# Shaping a minibinder against a YciI family protein

A lone tryptophan lies among the aspartates of this site on a YciI family protein from Pseudonocardiaceae. The site also includes exposed leucines and a helix end that runs into a short loop.

Target sequence: MTPGSTDPHLIERLSVFVLLPTYRASLDEVDALLDDHRDWLDGHCSAGRFLLVGRRVPRDGGFILAADGDRGDLERIAATDPFSTAGLVTYEVLEVLPTGGAPAVLKTLAEHGVAASVPGRQRTTTQRGGPRCTS

The binder has 91 residues and faces the site with two helices.

Starting sequence: SSPEERRLERAAERIKQDYRPLGRRMVALRRERKRLAEGGGEDREANEARMKEIDAELKAKLAEHRVLFRRLRGVERELARVRREEAEANQ

Predicted complex (target, then binder):
Amino acid sequence: MTPGSTDPHLIERLSVFVLLPTYRASLDEVDALLDDHRDWLDGHCSAGRFLLVGRRVPRDGGFILAADGDRGDLERIAATDPFSTAGLVTYEVLEVLPTGGAPAVLKTLAEHGVAASVPGRQRTTTQRGGPRCTS
Amino acid sequence: SSPEERRLERAAERIKQDYRPLGRRMVALRRERKRLAEGGGEDREANEARMKEIDAELKAKLAEHRVLFRRLRGVERELARVRREEAEANQ
Repeated sequence: MTPGSTDPHLIERLSVFVLLPTYRASLDEVDALLDDHRDWLDGHCSAGRFLLVGRRVPRDGGFILAADGDRGDLERIAATDPFSTAGLVTYEVLEVLPTGGAPAVLKTLAEHGVAASVPGRQRTTTQRGGPRCTS
Repeated sequence: SSPEERRLERAAERIKQDYRPLGRRMVALRRERKRLAEGGGEDREANEARMKEIDAELKAKLAEHRVLFRRLRGVERELARVRREEAEANQ
């Protein structure tokens, strides 16, 4: 693949998001809704909005790596988590600009519309999206 | 949109009419509980009694929340199926 032109109809993003729900209720209440929360996660994973989901260690909340949407979209999505609507968690949303990663991971991000700044990139062939659409 | 799609959309909205206020009430109860636990008010015994009432209400409302969420998700899955089939039929 030559580096180069990007399809001008694609909207490229420079950010991924980390969504961090933190438990604000007992683990008994969290466990009572855990299957519903997992179903909610599975829907977003299947749609490609969530790229990786997991539980933090020690067990005080979750971790979601998300693409596809801006911060407001992801905040709205997080508000639909049954954990959120039941008041069991609060969410923190971290915006992350990818600056490197294993090649397979960077390829997956690109497949989900996330353009990363990769060290050693030889030149931007750019197009309309390159320097002009980095905001 | 199809009559079946519109019916499912109405069913989802009817569920949300119960689901949203239930969630808001649960959040409000957790906030009140937190204020009481942090020493809100002057009567320790009354605070503990109110916190026990809140805990019992939250347990009951969590059970209701599970029911409503699962019904809503069922309707949403069916709506997604109907929309996919209609899109395929229109290709």

Every structure and binding outcome here comes from computation, and none has been measured. Substitutions are always in the binder, and target residues are identified as such.

## The target's helix end and adjoining loop

Round 1. What is p.Tyr19Asn/p.Arg30Pro predicted to do to the interaction?

Result: It loosens the modelled interaction greatly, so the starting design stays. On binder helix 1, Tyr19 hydrogen-bonds to target Thr85, while Arg30 forms a salt bridge with target Glu29 and hydrogen-bonds to the backbone of target Ala86 and Gly87. Proline can do neither of arginine's jobs and may distort the helix.

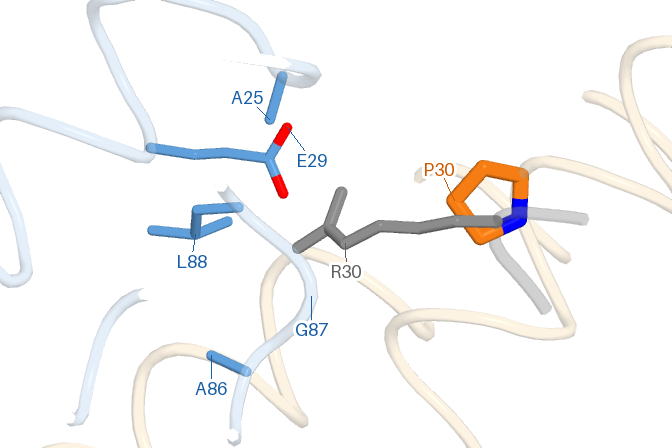
Substitution p.Arg30Pro on the earlier pose, with the old side chain gray, the new one orange and target residues, including Glu29, Ala86 and Gly87, blue. Each close-up shows one of several predicted models, with close polar atoms joined by dashes; the text counts only contacts that most of the models share.

Round 2. Does p.Met26Leu/p.His65Phe retain less predicted affinity than the running best?

Result: Yes, far less. Met26 rests against target Ala86. His65, on helix 2, lies against target Pro82 and Ala86 and hydrogen-bonds to target Thr85. Phenylalanine keeps a ring but cannot make that bond, which may contribute.

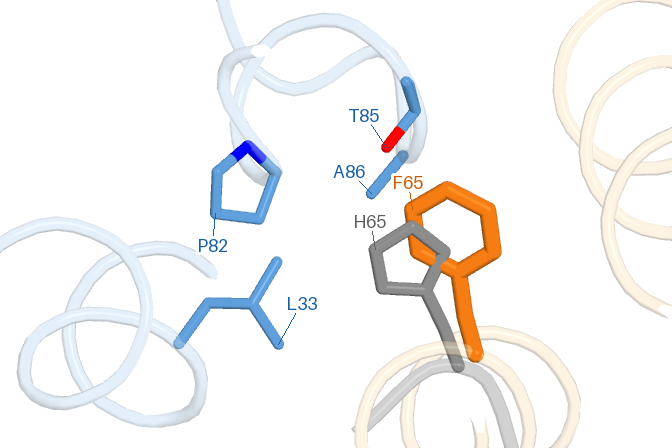
Substitution p.His65Phe on the earlier pose, near target Pro82, Thr85 and Ala86.

Round 3. Hypothetically, would p.Tyr19His/p.Arg30Gln make binding worse or better?

Result: Much worse, by prediction, with no dependable placement on the target. Both new residues can hydrogen-bond, but glutamine lacks the charge and reach that probably let Arg30 span target Glu29 and the loop backbone.

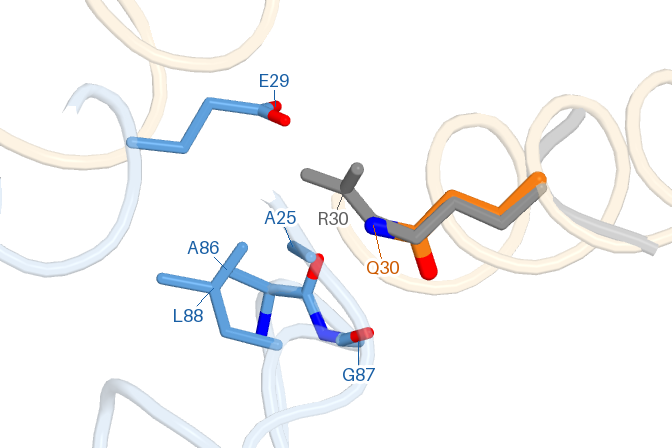
Substitution p.Arg30Gln on the earlier pose, near target Glu29, Ala86 and Gly87.

Round 4. Should p.Met26Arg/p.Leu62Ile be considered a gain-of-binding variant?

Result: No, it loses predicted binding heavily. Arginine brings a charge to where Met26 meets the nonpolar target Ala86. Leu62, on helix 2, leans on target Glu29 and Leu33, and isoleucine branches nearer the backbone. Either change could spoil the fit.

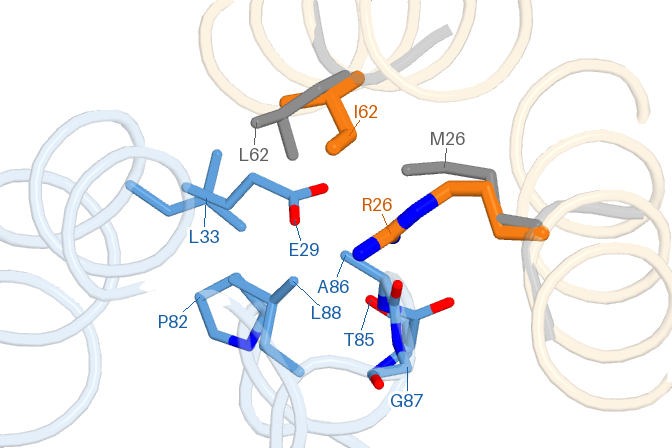
Substitutions p.Met26Arg/p.Leu62Ile on the earlier pose, near target Glu29, Leu33 and Ala86.

## The acidic face opposite binder helix 2

Round 5. Before p.Arg70Lys/p.Arg73Glu goes on the order sheet, is it expected to hurt binding?

Result: Yes, predicted binding suffers badly. Arg70 forms a salt bridge with target Asp36, and Arg73 with target Asp39. Lysine preserves the positive charge, but glutamate at 73 would face another acid and is probably repelled.

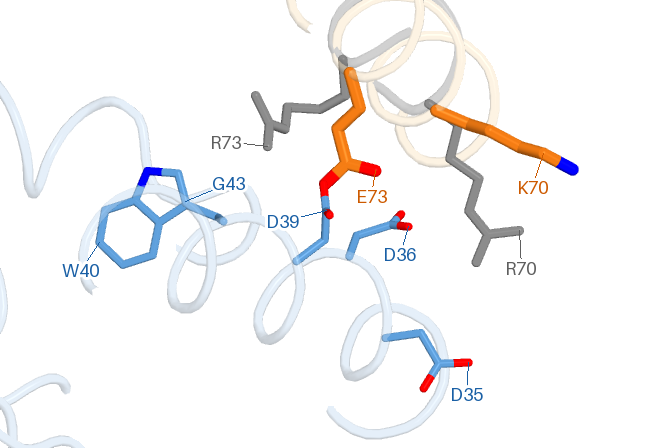
Substitutions p.Arg70Lys/p.Arg73Glu on the earlier pose, near target Asp36 and Asp39.

Round 6. What does p.Arg31Glu/p.Leu62Tyr do to the interaction?

Result: It tightens the predicted interaction, and the variant becomes the running best. Tyr62 keeps leucine's contacts, extends to target Ala32 and Leu88, and hydrogen-bonds to target Glu29. Position 31, on helix 1, has no lasting target contact before or after. The broader footprint may help, but neither substitution is tested alone.

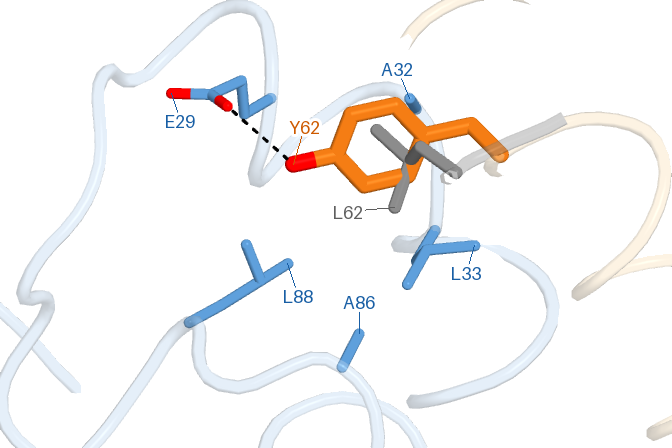
Substitution p.Leu62Tyr beside target Glu29, Ala32, Leu33 and Leu88.

Round 7. Does p.Phe69Leu/p.Arg70Met retain less affinity than the running best?

Result: Yes, it is predicted to retain much less. Phe69 covers target Asp36 and Pro82, and leucine offers less surface for this. Methionine cannot replace the salt bridge from Arg70 to target Asp36. Both losses may count.

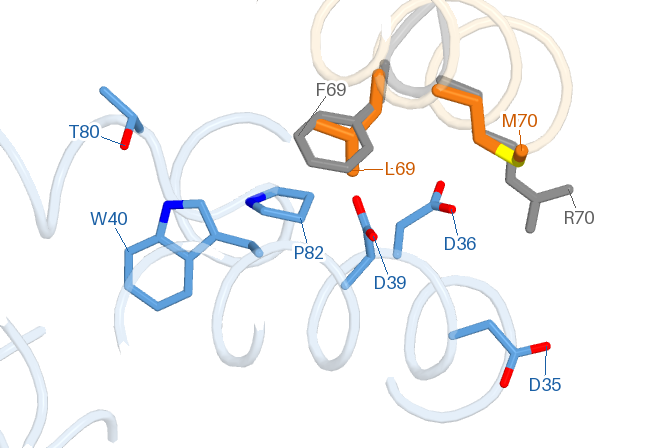
Substitutions p.Phe69Leu/p.Arg70Met on the earlier pose, near target Asp36, Trp40 and Pro82.

Round 8. Would p.Arg66Gln/p.Arg70Pro make this binder worse or better?

Result: Far worse in the model. Arg66 lies along target Leu33 and hydrogen-bonds to the backbone of target Ala32, which the shorter glutamine may not reach. Proline removes the charge facing target Asp36 and probably disturbs helix 2.

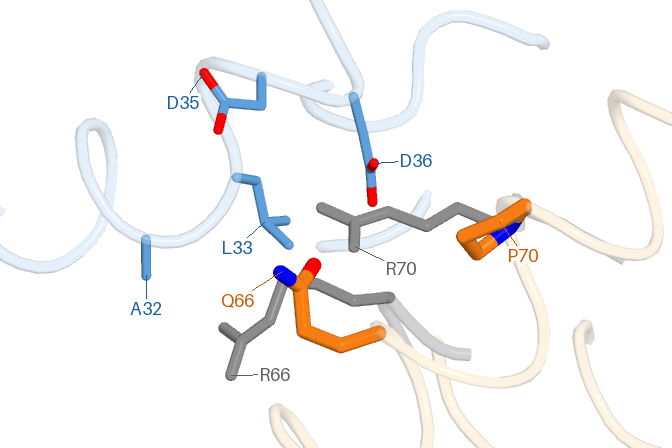
Substitutions p.Arg66Gln/p.Arg70Pro on the earlier pose, near target Ala32, Leu33 and Asp36.

## The rim and outlying positions

Round 9. Does p.Glu42Gly/p.Glu86Ala count as a gain-of-binding variant?

Result: No, predicted binding is about the same, and the running best is unchanged. Binder position 42 is in a loop and binder position 86 on helix 2. Neither engages the target steadily before or after, which fits the neutral outcome.

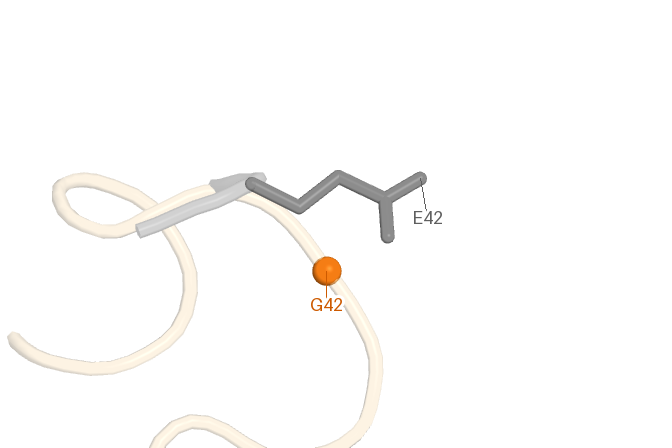
Substitution p.Glu42Gly, with the old binder laid onto the new pose and no target residue close enough to draw.

Round 10. Before anyone orders p.Gly23Gln/p.Leu58Asn, does it hurt binding?

Result: Yes, computed binding falls sharply. Gly23, on helix 1, only grazes target Thr85, and Leu58, on helix 2, brushes target Glu29. Such light contacts explain little. Glutamine may crowd the target, or asparagine may weaken the binder's helix.

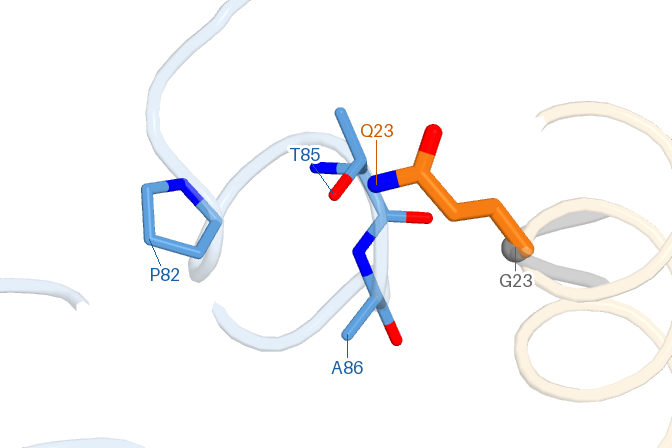
Substitution p.Gly23Gln on the earlier pose, near target Pro82, Thr85 and Ala86.

Round 11. How does p.Tyr19Leu/p.Glu42Gly affect the interaction?

Result: It tightens the modelled interaction, and both substitutions are carried forward. Leu19 gives up tyrosine's hydrogen bond and scarcely reaches target Thr85. Elsewhere, new packing appears between Val27 and target Gly87, Arg30 and target Glu29, and His65 and target Leu33. Since p.Glu42Gly belongs to the neutral pair of round 9, a reasonable inference is that the smaller residue at 19 lets the binder settle more snugly.

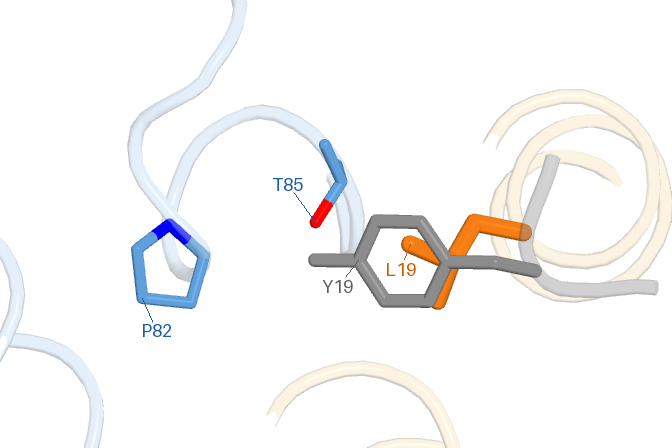
Substitution p.Tyr19Leu beside target Pro82 and Thr85.

## The central patch and its neighbours

Round 12. Does p.Gly23His/p.Tyr62Gln hold less affinity than the running best?

Result: Yes, its predicted affinity is far lower. Gly23 skims target Thr85 and Ala86, so a ring there may clash. Glutamine also lacks the flat surface that Tyr62 spreads over target Glu29, Ala32, Leu33 and Leu88.

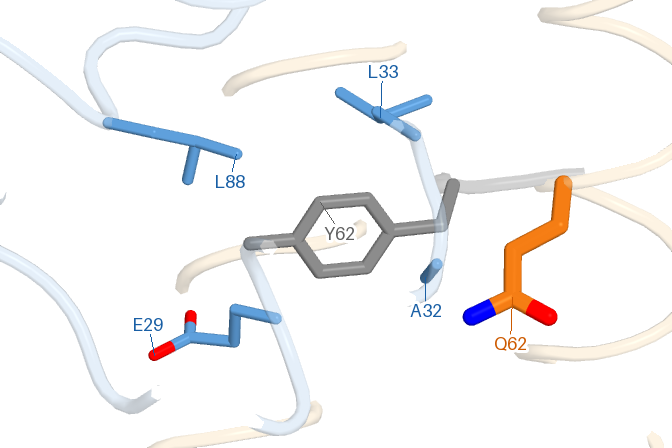
Substitution p.Tyr62Gln beside target Glu29, Ala32, Leu33 and Leu88.

Round 13. Hypothetically, would p.Leu19Tyr/p.Phe69Val bind worse or better?

Result: Much worse, the model suggests. In the running best, Phe69 nestles against target Asp36, Trp40 and Pro82, and valine is probably too short to do so. Earlier designs dock with Tyr19, which casts suspicion on Val69, although undoing Leu19 may add to the loss.

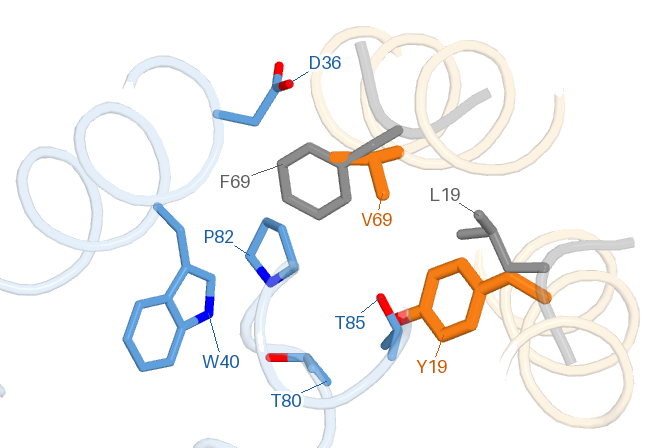
Substitutions p.Leu19Tyr/p.Phe69Val beside target Asp36, Trp40, Pro82 and Thr85.

Round 14. Is p.Tyr62His/p.His65Val a gain-of-binding variant?

Result: No, it shows a large predicted loss. His65 now fits among target Leu33, Pro82, Thr85 and Ala86, still hydrogen-bonding to the threonine. Valine has neither its reach nor its polar atoms, and histidine at 62 may cover target Leu33 less well than tyrosine.

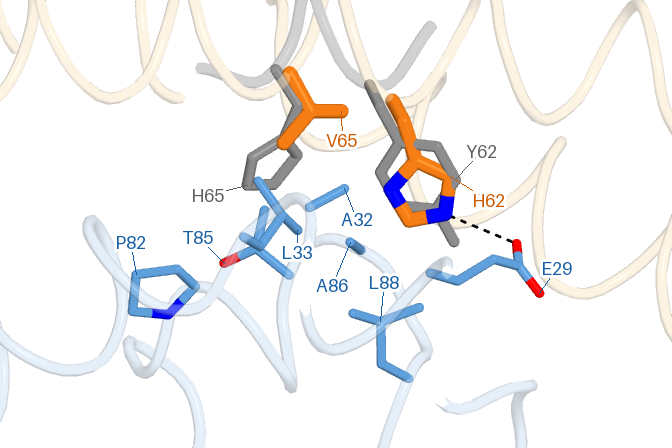
Substitutions p.Tyr62His/p.His65Val beside target Glu29, Leu33, Thr85 and Ala86.

Round 15. Before p.Val27Ile/p.Arg66Phe is ordered, should we expect it to hurt binding?

Result: Yes, modelled binding suffers severely. Val27, on helix 1, sits against target Gly87, where extra bulk may not fit. Phenylalanine could touch target Leu33 but cannot supply Arg66's hydrogen bond to the backbone of target Ala32. The contacts leave the cause unsettled.

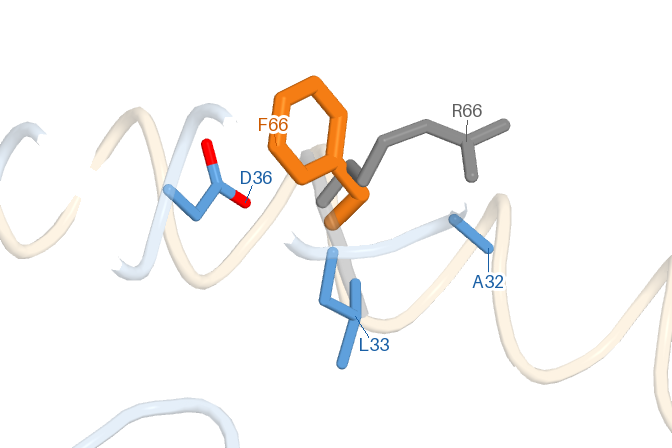
Substitution p.Arg66Phe on the earlier pose, near target Ala32, Leu33 and Asp36.

Round 16. What does p.Ala12Leu/p.Tyr62Leu do to the interaction?

Result: It tightens the predicted interaction, and both substitutions are kept. Position 12, on helix 1, has no persistent target contact in either form. Leu62 still meets target Glu29 and Leu33 but loses tyrosine's hydrogen bond and wider reach. Leu58 now presses on target Glu29, while Arg66 loses its bond to target Ala32. These contacts do not readily explain the gain, and they suggest that tyrosine's extra contacts in round 6 are dispensable.

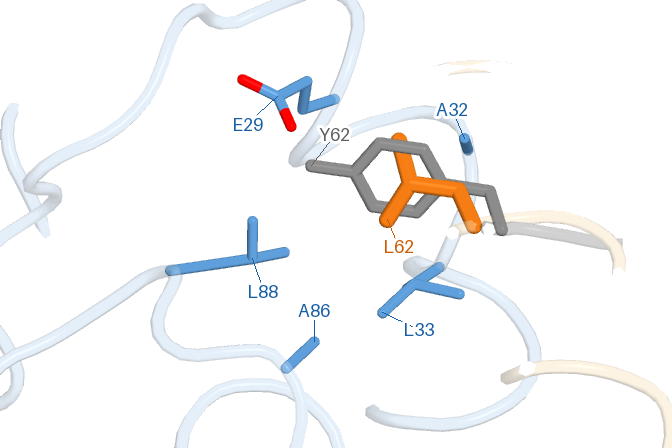
Substitution p.Tyr62Leu beside target Glu29, Ala32, Leu33 and Leu88.

## The whole interface

The best design overall comes from round 16 and is predicted to bind far better than the start. It carries p.Ala12Leu/p.Tyr19Leu/p.Arg31Glu/p.Glu42Gly, with leucine restored at 62.

Final sequence: SSPEERRLERALERIKQDLRPLGRRMVALREERKRLAEGGGGDREANEARMKEIDAELKAKLAEHRVLFRRLRGVERELARVRREEAEANQ

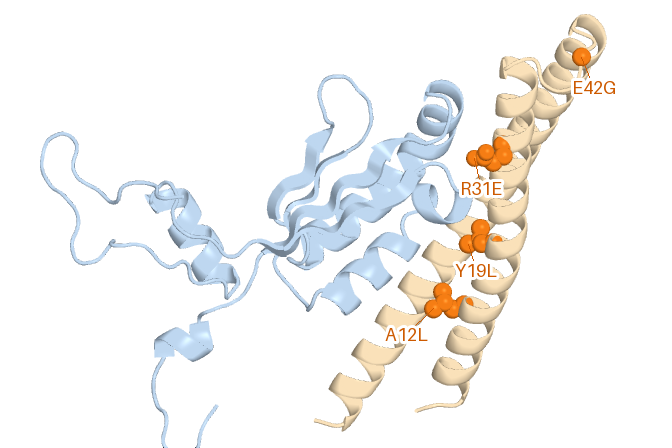
The final complex, with the target pale blue, the binder pale orange and side chains that differ from the start as orange spheres.

What does this target want from a binder? The predictions favor positive charges opposite its acids: Arg70 for target Asp36, Arg73 and Arg77 for target Asp39, and Arg30 for target Glu29 and the nearby loop backbone. In the centre they favor a hydrogen-bonding ring, His65, at target Thr85 and Ala86, and a large aromatic, Phe69, against target Trp40 and Pro82.

Around these, the favored design uses nonpolar Met26, Val27 and Leu58, with the long Arg66 lying along target Leu33. Position 62 accepts leucine or tyrosine, position 19 does well with leucine, and position 23 seems safest as glycine.

Because substitutions come in pairs, each preference is an inference. With that caution, the predictions argue against proline in the helices, an acid facing the target's aspartates, bulk at 23, and giving up Arg30, His65 or Phe69.